# Changes to a nanobody directed at D-3-phosphoglycerate dehydrogenase

Target, D-3-phosphoglycerate dehydrogenase from unclassified Verrucomicrobiota (possibly a single domain): MLINGRDVDVAAEGKLLVLENVDQPGMVGTIGTILGKDKVNIADMSLSRLSAGSTAYMVVRVDSEPSETARKEIKGHAAIKMAKFVQL

Starting nanobody, numbered sequentially rather than by an antibody scheme: QVQLVESGGGLVQAGGSLRLSCGASGTSIFIIYMGWYRQASGKQRELVASILSDGATSYADSVKGRFTISRDNAKNTVYLQMNSLKPEDTAVYYCKAVVVARSELNDYWGQGTQVTVSS

Structure prediction before any mutation:
């Protein structure tokens, strides 16, 4: 409560879309197109693997929360295991 | 099951240094975010420093230039180097992580480690 009202906002105001299993050609472009239609600006994208042969994760830093429609469209893609928005 | 274990707290004189560590246990985990929070007696918990999976960092104004957060992805460990410590830095320091495991995204907290800075 008072922490939420403090003048020092040290919580990263990061808006992240976290995607699991983004390792097929064209998926980066597909995600970008869906977010672009939703008028969500992408500030940064990063792709990571835990280890060789492991699941690929994408973390998309966005300037606004994607709509429910955009998130459902992304989650409906057969390759995507998880598509979660988090506000840090 | 993910667990966070903090270490490195203790008593130090003003102007001194401490290094906190927070290790995340678990197999096949992807850590999105790790952060250090602190809670002084009678106060609310506040963010001190954070680091994202891509290495981007953020700091509270009160610690900028004195504290440095870093992570070792191979060990799933985050560090907080605390230099030029002040009595006002006295608090319980907690580690938080936002983690993907088994296709689920969850927050985890460590048990806390006491940092006491004497004048």
């Amino acid at each position: 409560m008072l922490i939420n009202g403090r003048d020092v906002d040290v919580a990263a105001e990061g808006k992240l879309l976290v995607l699991e299993n983004v390792d097929q050609p064209g998926m980066v472009g597909t995600i970008g197109t869906i977010l672009g239609k939703d008028k969500v600006n992408i500030a940064d994208m990063s792709l990571s693997r835990l280890s060789a042969g492991s699941t690929a994760y994408m973390v998309v830093r966005v300037d606004s929360e994607p709509s429910e429609t955009a998130r459902k469209e992304i989650k409906g893609h057969a390759a995507i295991k998880m598509a979660k928005f988090v506000q840090l | 099951q993910v667990q966070l274990v903090e270490s490195g707290g203790g008593l130090v004189q003003a102007g001194g240094s401490l290094r906190l560590s927070c290790g995340a246990s678990g197999t096949s985990i992807f850590i999105i975010y790790m952060g250090w929070y602190r809670q002084a007696s009678g106060k609310q918990r506040e963010l001190v420093a954070s680091i994202l999976s891509d290495g981007a960092t953020s700091y509270a104004d009160s610690v900028k230039g004195r504290f440095t957060i870093s992570r070792d992805n191979a060990k799933n460990t985050v560090y907080l180097q605390m230099n030029s410590l002040k009595p006002e830095d006295t608090a319980v320091y907690y580690c938080k992580a936002v983690v993907v495991a088994r296709s689920e995204l969850n927050d985890y907290w460590g048990q806390g480690t006491q940092v006491t800075v004497s004048s």

All structures were computer models, and all effects on binding were predicted from them rather than measured.

## CDR1 and CDR3 on the target's strands

In round 1, S28Y and Y33V in CDR1 and E104W in CDR3, applied to the starting nanobody, yielded a much looser predicted binder. Binder Tyr33 had rested against target Leu88, while Ser28 and Glu104 had only grazed target Leu50 and Met82, respectively. The variant could not be placed reliably on the target, so neither the shorter valine nor the added aromatic bulk could be singled out.

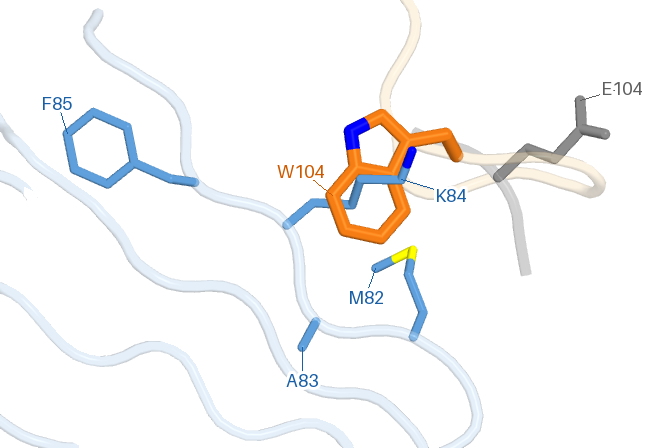
E104W near target Met82 and Lys84, with the variant laid onto the earlier pose, the old side chain gray, the new one orange and target residues blue. The close-ups each come from a single predicted structure, whose polar contacts are dashed; the discussion ignores those that don't recur across predictions.

In round 2, the variant with F30L (CDR1), S53L (CDR2) and S103R (CDR3), set against the starting design, was a far weaker predicted binder. Binder Phe30 had covered target Ser48, Leu50, Tyr57 and Val59, Ser53 had lain lightly against target Ser46 and Val59, and Ser103 had hydrogen-bonded to target Glu20. No dependable binding mode emerged. Arginine could in principle pair with that glutamate, but any such benefit went unseen in this combination.

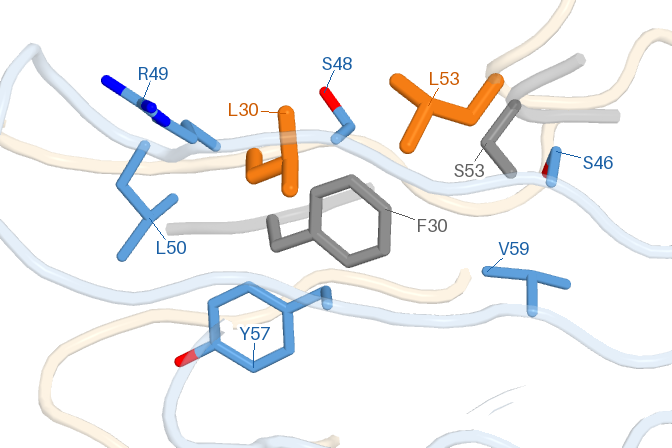
F30L and S53L with target Ser46, Ser48, Leu50, Tyr57 and Val59.

In round 3, L105R in CDR3 was predicted to be very harmful to binding. Binder Leu105 had nestled against target Val18, Met82 and Lys84, and this change alone left the docking uncertain. A positive charge was probably ill suited to a largely nonpolar patch bordered by a lysine. The starting design remained the running best.

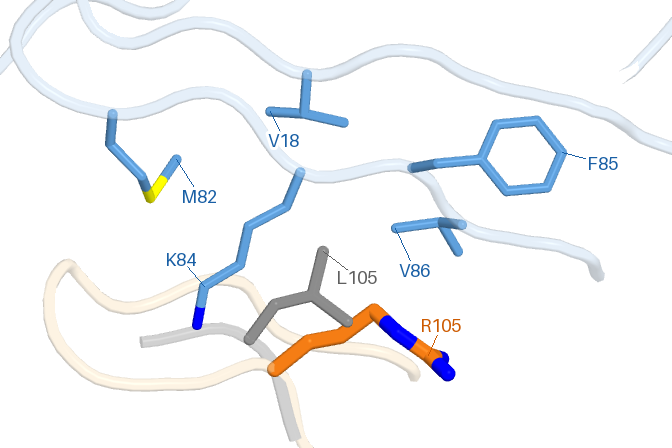
L105R with target Val18, Met82, Lys84 and Val86.

## CDR2 and the neighbouring loops

In round 4, when I32V (CDR1), A56R and S58K (both CDR2) were introduced, predicted binding improved, and the variant became the running best. The nanobody shifted on the target, and its smaller Val32 met target Val59 as well as Val18, which Ile32 had already contacted. Binder Arg56 sat near the like-charged target Arg61, which alanine had only brushed. The faint contact at binder position 58 moved from target Val10 and Ala12 to Glu13. A better fit of valine against the strands was plausible, but no change was tested alone.

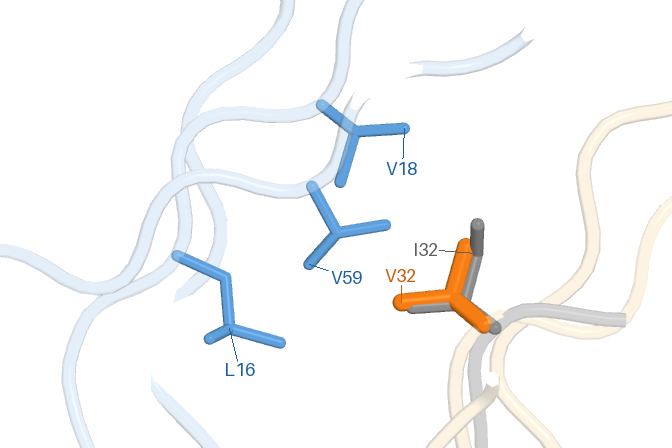
I32V with target Leu16, Val18 and Val59.

In round 5, given V32I in CDR1 and V100L and L105E in CDR3, the variant was expected to fall far short of the running best in binding. Binder Val32 had contacted target Val18 and Val59, Val100 had lain on target Tyr57 and Met82, and Leu105 on target Val18, Lys84 and Val86. The new complex was too uncertain to interpret. Isoleucine had been tolerated at position 32 in the starting design, which cast more suspicion on the larger Leu100 or the charged Glu105.

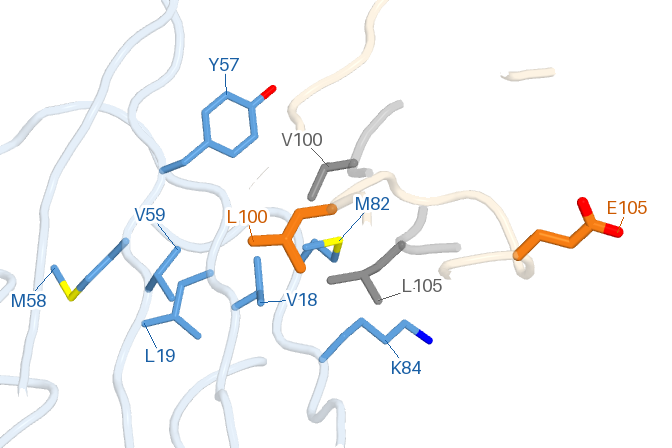
V100L and L105E near target Val18, Tyr57, Met82 and Lys84, with the variant laid onto the earlier pose.

In round 6, Y33R (CDR1), R56N and K58Y (both CDR2) yielded a much looser predicted binder than the running best. Binder Arg33 kept tyrosine's contact with target Leu88. Asn56 replaced the like-charge pairing with target Arg61 by a hydrogen bond to target Asp44, Tyr58 pressed more fully on target Glu13, and binder Leu52 gained target Leu16. These contacts did not explain the decline, although CDR2 had lost positive charge beside acidic target residues.

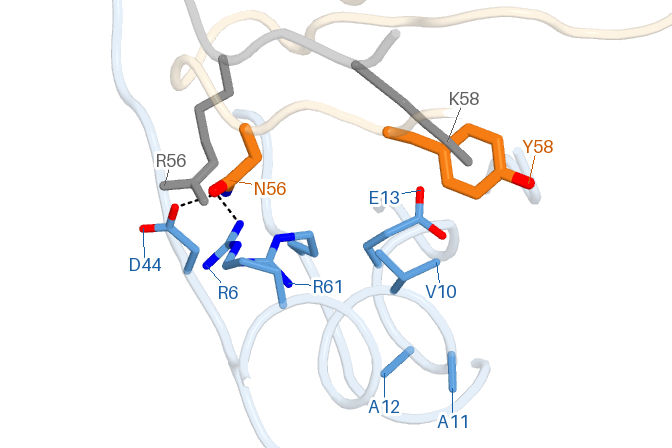
R56N and K58Y with target Glu13, Asp44 and Arg61.

In round 7, the variant with S28D and M34W (CDR1) and S53N (CDR2), set against the running best, was a stronger predicted binder, and all three changes were kept. Binder Asn53 hydrogen-bonded to target Ser46 and leaned on Val59, both of which the shorter serine had hardly reached. Binder position 28 still only skimmed target Leu50, and position 34 had no lasting contact before or after. The amide at 53 was the most visible gain, though its contribution was not isolated.

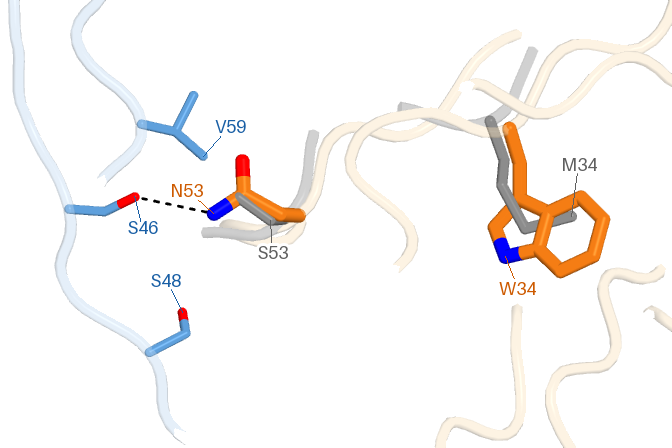
S53N and M34W with target Ser46, Ser48 and Val59.

In round 8, D54S in CDR2 was predicted to be beneficial for binding and was carried forward. Binder Asp54 had sat close to target Asp44, whereas the neutral serine merely brushed target Ser46. Binder Arg56 exchanged a salt bridge with target Asp44 for bridges with Asp9 and Glu13. Relief of repulsion and this new pairing apparently outweighed the loss of packing between binder Phe30 and target Leu50, and between binder Val98 and target Val86.

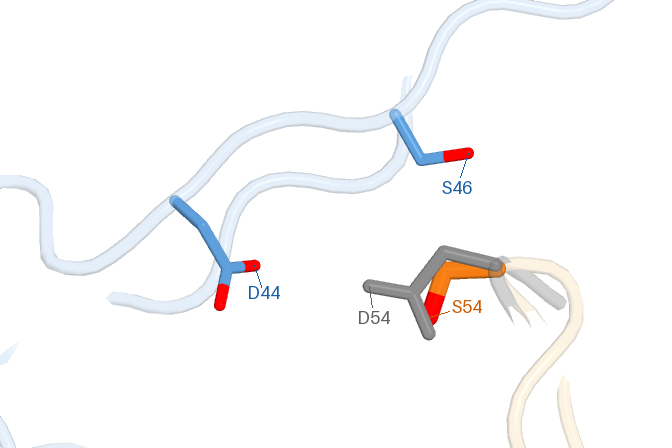
D54S with target Asp44 and Ser46.

In round 9, when Y33F (CDR1), R56N (CDR2) and L105Q (CDR3) were introduced into the running best, predicted binding declined steeply. Binder Phe33 stayed on target Leu88, but Asn56 traded arginine's salt bridges for a hydrogen bond to target Asp44. Gln105 held target Val86 and released Val18, Met82 and Lys84. The nanobody moved, picking up nonpolar contacts elsewhere but losing the bridge from its Lys58 to target Glu13. Both charge pairing and CDR3 packing appeared to suffer.

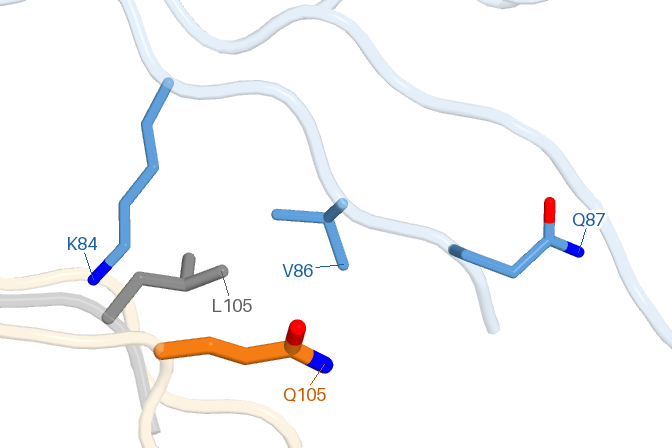
L105Q near target Lys84, Val86 and Gln87, with the old binder laid onto the new pose.

## Central and peripheral loop positions

In round 10, given I31T in CDR1, the variant was expected to roughly equal the running best in binding. Neither side chain touched the target consistently, which probably explained why a more polar residue mattered so little. The change was not kept.

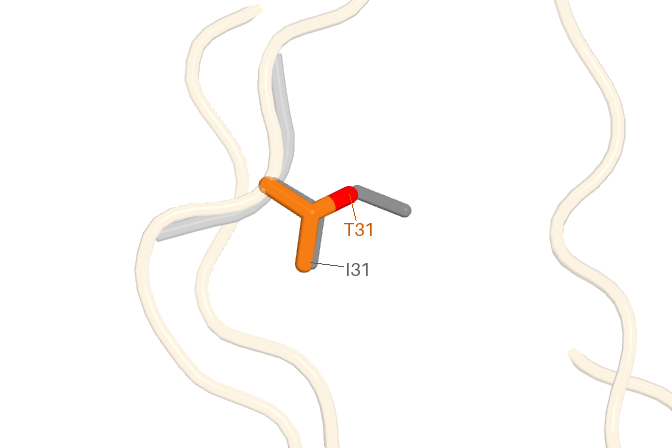
I31T, with no target residue close enough to be drawn.

In round 11, R56H (CDR2), V98A and E104T (both CDR3) yielded a far looser predicted binder than the running best. Binder His56 still lay against target Arg61 but, being shorter and mostly uncharged, made no salt bridge to target Asp9 or Glu13. Ala98 lost valine's slight contact with target Leu88, Thr104 grazed target Met82 as glutamate had, and Leu105 slipped off that methionine. The missing bridges were a likely cause, though not a proven one.

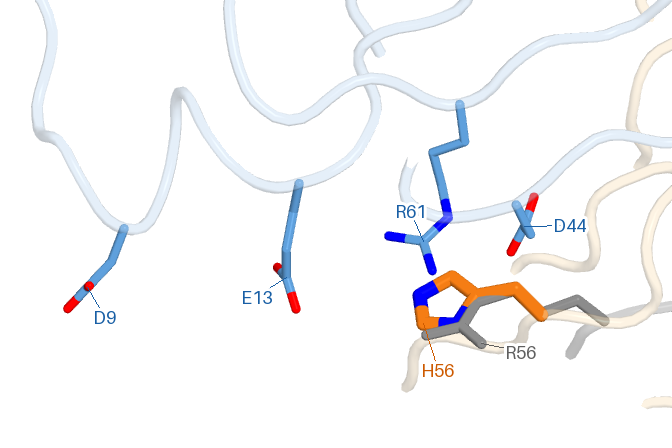
R56H with target Asp9, Glu13, Asp44 and Arg61.

In round 12, the variant with F30L and Y33F (CDR1) and L105E (CDR3), set against the running best, was a much weaker predicted binder. Binder Leu30 retained target Tyr57 but not Ser48 or Val59, and Phe33 remained on target Leu88. Glu105 only skirted target Lys84, Phe85 and Val86, forming no salt bridge to the lysine. The nanobody shifted, and its Val32 left target Val18 and Val59 for Leu16. Reduced nonpolar coverage at positions 30 and 105 may have unseated it.

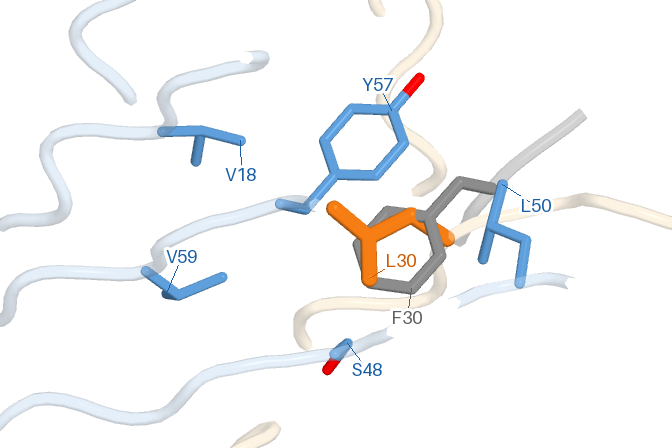
F30L with target Val18, Ser48, Leu50, Tyr57 and Val59.

In round 13, N53E (CDR2), V100F and E104F (both CDR3) were together predicted to be very harmful to binding. No trustworthy placement was found. The changes replaced the binder amide bonded to target Ser46 with an acid, and put rings where binder Val100 had met target Tyr57 and Met82 and Glu104 had brushed Met82. Either crowding or the added CDR2 charge could have been responsible.

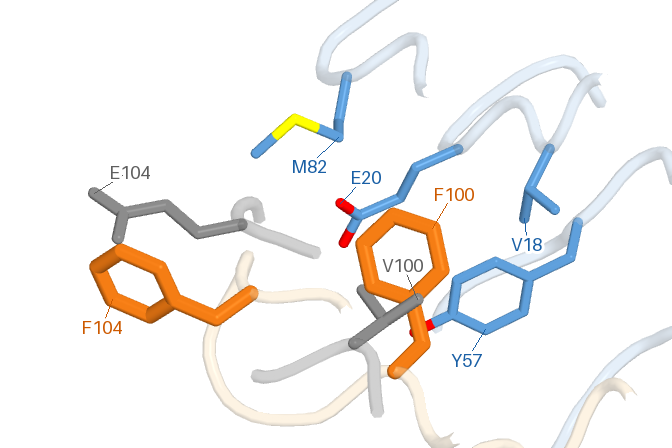
V100F and E104F with target Val18, Glu20, Tyr57 and Met82.

In round 14, when V32T (CDR1), L52T (CDR2) and S103N (CDR3) were introduced into the running best, predicted binding fell sharply. The models gave no clear arrangement of the complex. Threonine brought a hydroxyl to where binder Val32 had met target Val18 and Val59, and another to where Leu52 had met target Leu16 and Arg61. That polarity may have weakened the packing, and the longer Asn103 may not have reproduced serine's bond to target Glu20.

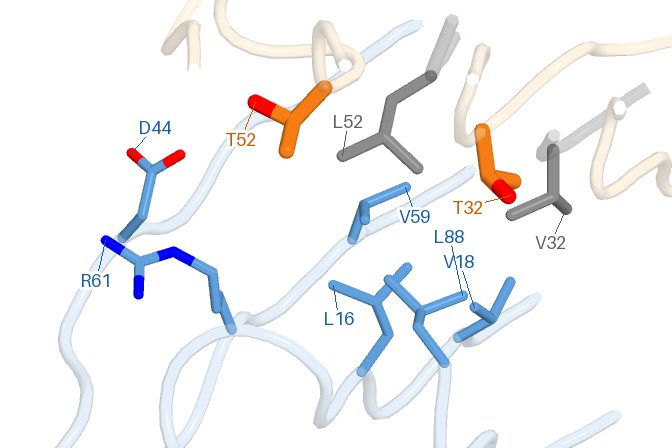
V32T and L52T with target Leu16, Val18, Val59 and Arg61.

In round 15, given L52Q (CDR2), V100Q and S103Y (both CDR3), the variant was expected to bind far less well than the running best. Its position on the target was unresolved. Polar amides replaced the binder's nonpolar contacts with target Leu16, Tyr57 and Met82, while a bulky ring replaced the serine bonded to target Glu20. Their separate effects could not be distinguished.

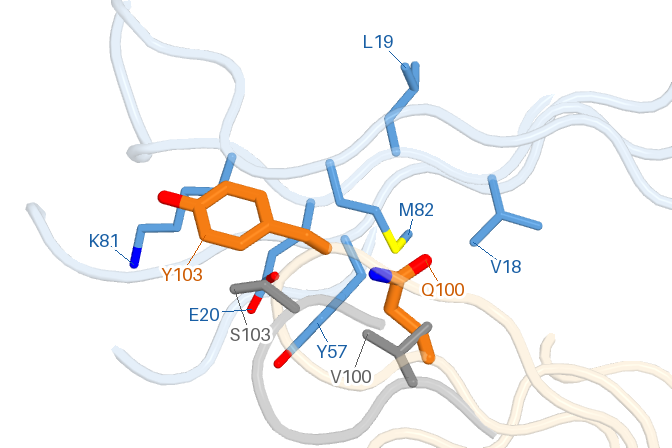
V100Q and S103Y near target Glu20, Tyr57 and Met82, with the variant laid onto the earlier pose.

## The surface around target Leu16, Val18 and Val59

In round 16, V32F in CDR1, applied to the running best, yielded a looser predicted binder. The ring kept valine's contacts with target Val18 and Val59 and also reached Leu16 and Val86. However, binder Arg56 lost its bridge to target Asp9, and Leu105 lost target Met82. The extra bulk seemed to buy local contact at the expense of the other loops.

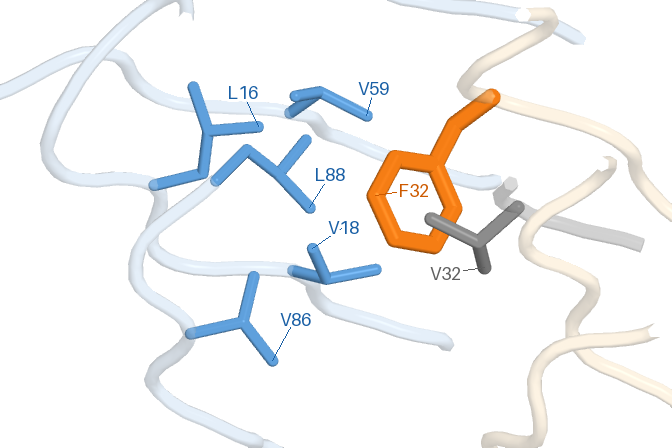
V32F with target Leu16, Val18, Val59 and Val86.

In round 17, the F30N variant in CDR1, set against the running best, was a far weaker predicted binder. Binder Asn30 rested on target Leu50, abandoning Ser48, Tyr57 and Val59. The nanobody repositioned, gaining hydrogen bonds from its Ser50 to target Arg61 and its Asn53 to target Ser48. It lost the Arg56 salt bridges and the contact of Val32 with target Val18. This single change suggested that the ring helped to orient the whole interface.

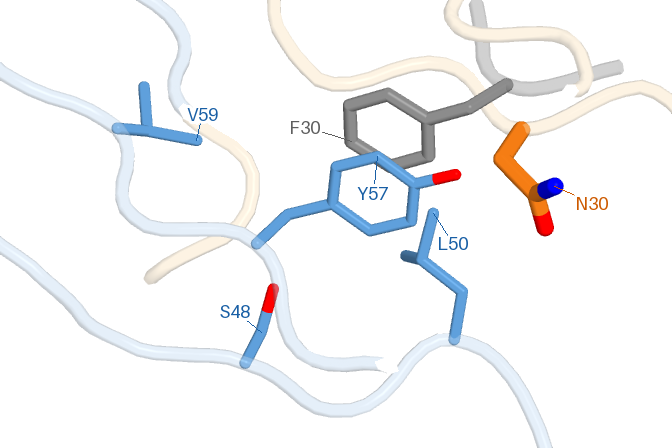
F30N with target Ser48, Leu50, Tyr57 and Val59.

In round 18, Y33F (CDR1), L52R (CDR2) and L105S (CDR3) were predicted to be strongly detrimental to binding. Binder Phe33 kept target Leu88. Arg52 formed a salt bridge with target Asp44, but it gave up leucine's contact with target Leu16 and lay against the like-charged Arg61. Ser105 retained only a trace of contact with target Val86. In the altered pose, binder Arg56 lost target Asp9 and Val100 lost target Tyr57, and the new bridge evidently did not compensate.

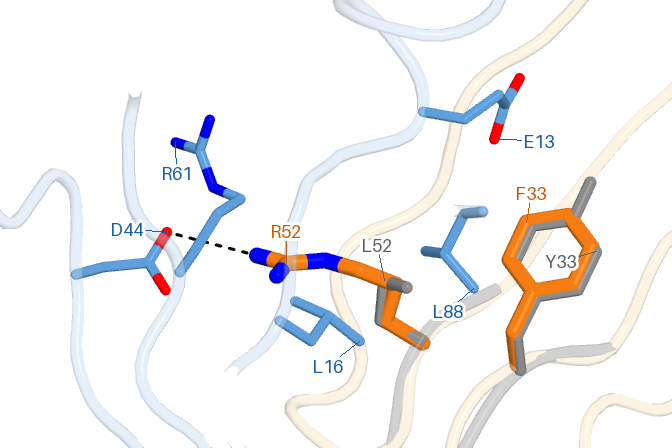
L52R and Y33F near target Leu16, Asp44, Arg61 and Leu88, with the old binder laid onto the new pose.

## The complex and the target's preferences

The best design overall came from round 8 and carried S28D, I32V, M34W, S53N, D54S, A56R and S58K. It had a confidently modelled interface and was predicted to bind far better than the starting nanobody.

Final sequence: QVQLVESGGGLVQAGGSLRLSCGASGTDIFIVYWGWYRQASGKQRELVASILNSGRTKYADSVKGRFTISRDNAKNTVYLQMNSLKPEDTAVYYCKAVVVARSELNDYWGQGTQVTVSS

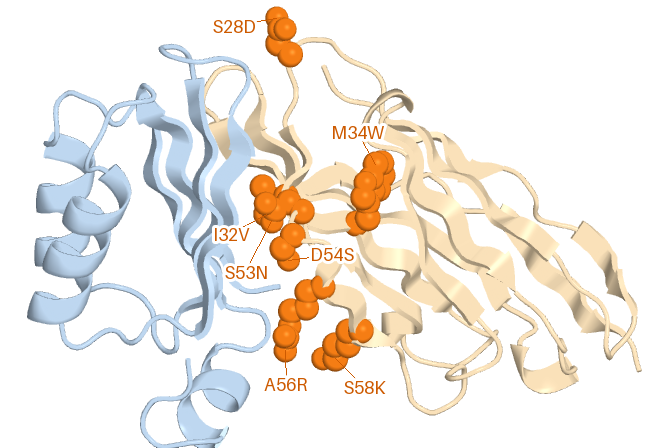
The whole final complex, with the target pale blue, the binder pale orange and side chains that differ from the start as orange spheres.

The predictions favored nonpolar side chains of fitting size across the target's strands. The clearest cases, each supported by a single change, were binder Phe30 on target Ser48, Tyr57 and Val59, a compact Val32 on target Val18 and Val59, and Leu105 on target Val18, Met82, Lys84 and Val86. Binder Leu52 on target Leu16 and Arg61, Val100 on target Tyr57 and Met82, and Tyr33 on target Leu88 completed the packing, but were varied only in combinations.

Around this core, the models favored a neutral serine at binder position 54 and positive charge at 56 and 58, facing target Asp9 and Glu13. They also favored small hydrogen-bonding residues, binder Asn53 for target Ser46 and Ser103 for target Glu20. Of these polar preferences, only that at position 54 was tested alone.

The predictions argued against an acid beside target Asp44, a ring at binder position 32, a smaller residue at 30, and polar or charged residues at 105. New local contacts were generally not favored when they came at the cost of the established packing or the Arg56 salt bridges.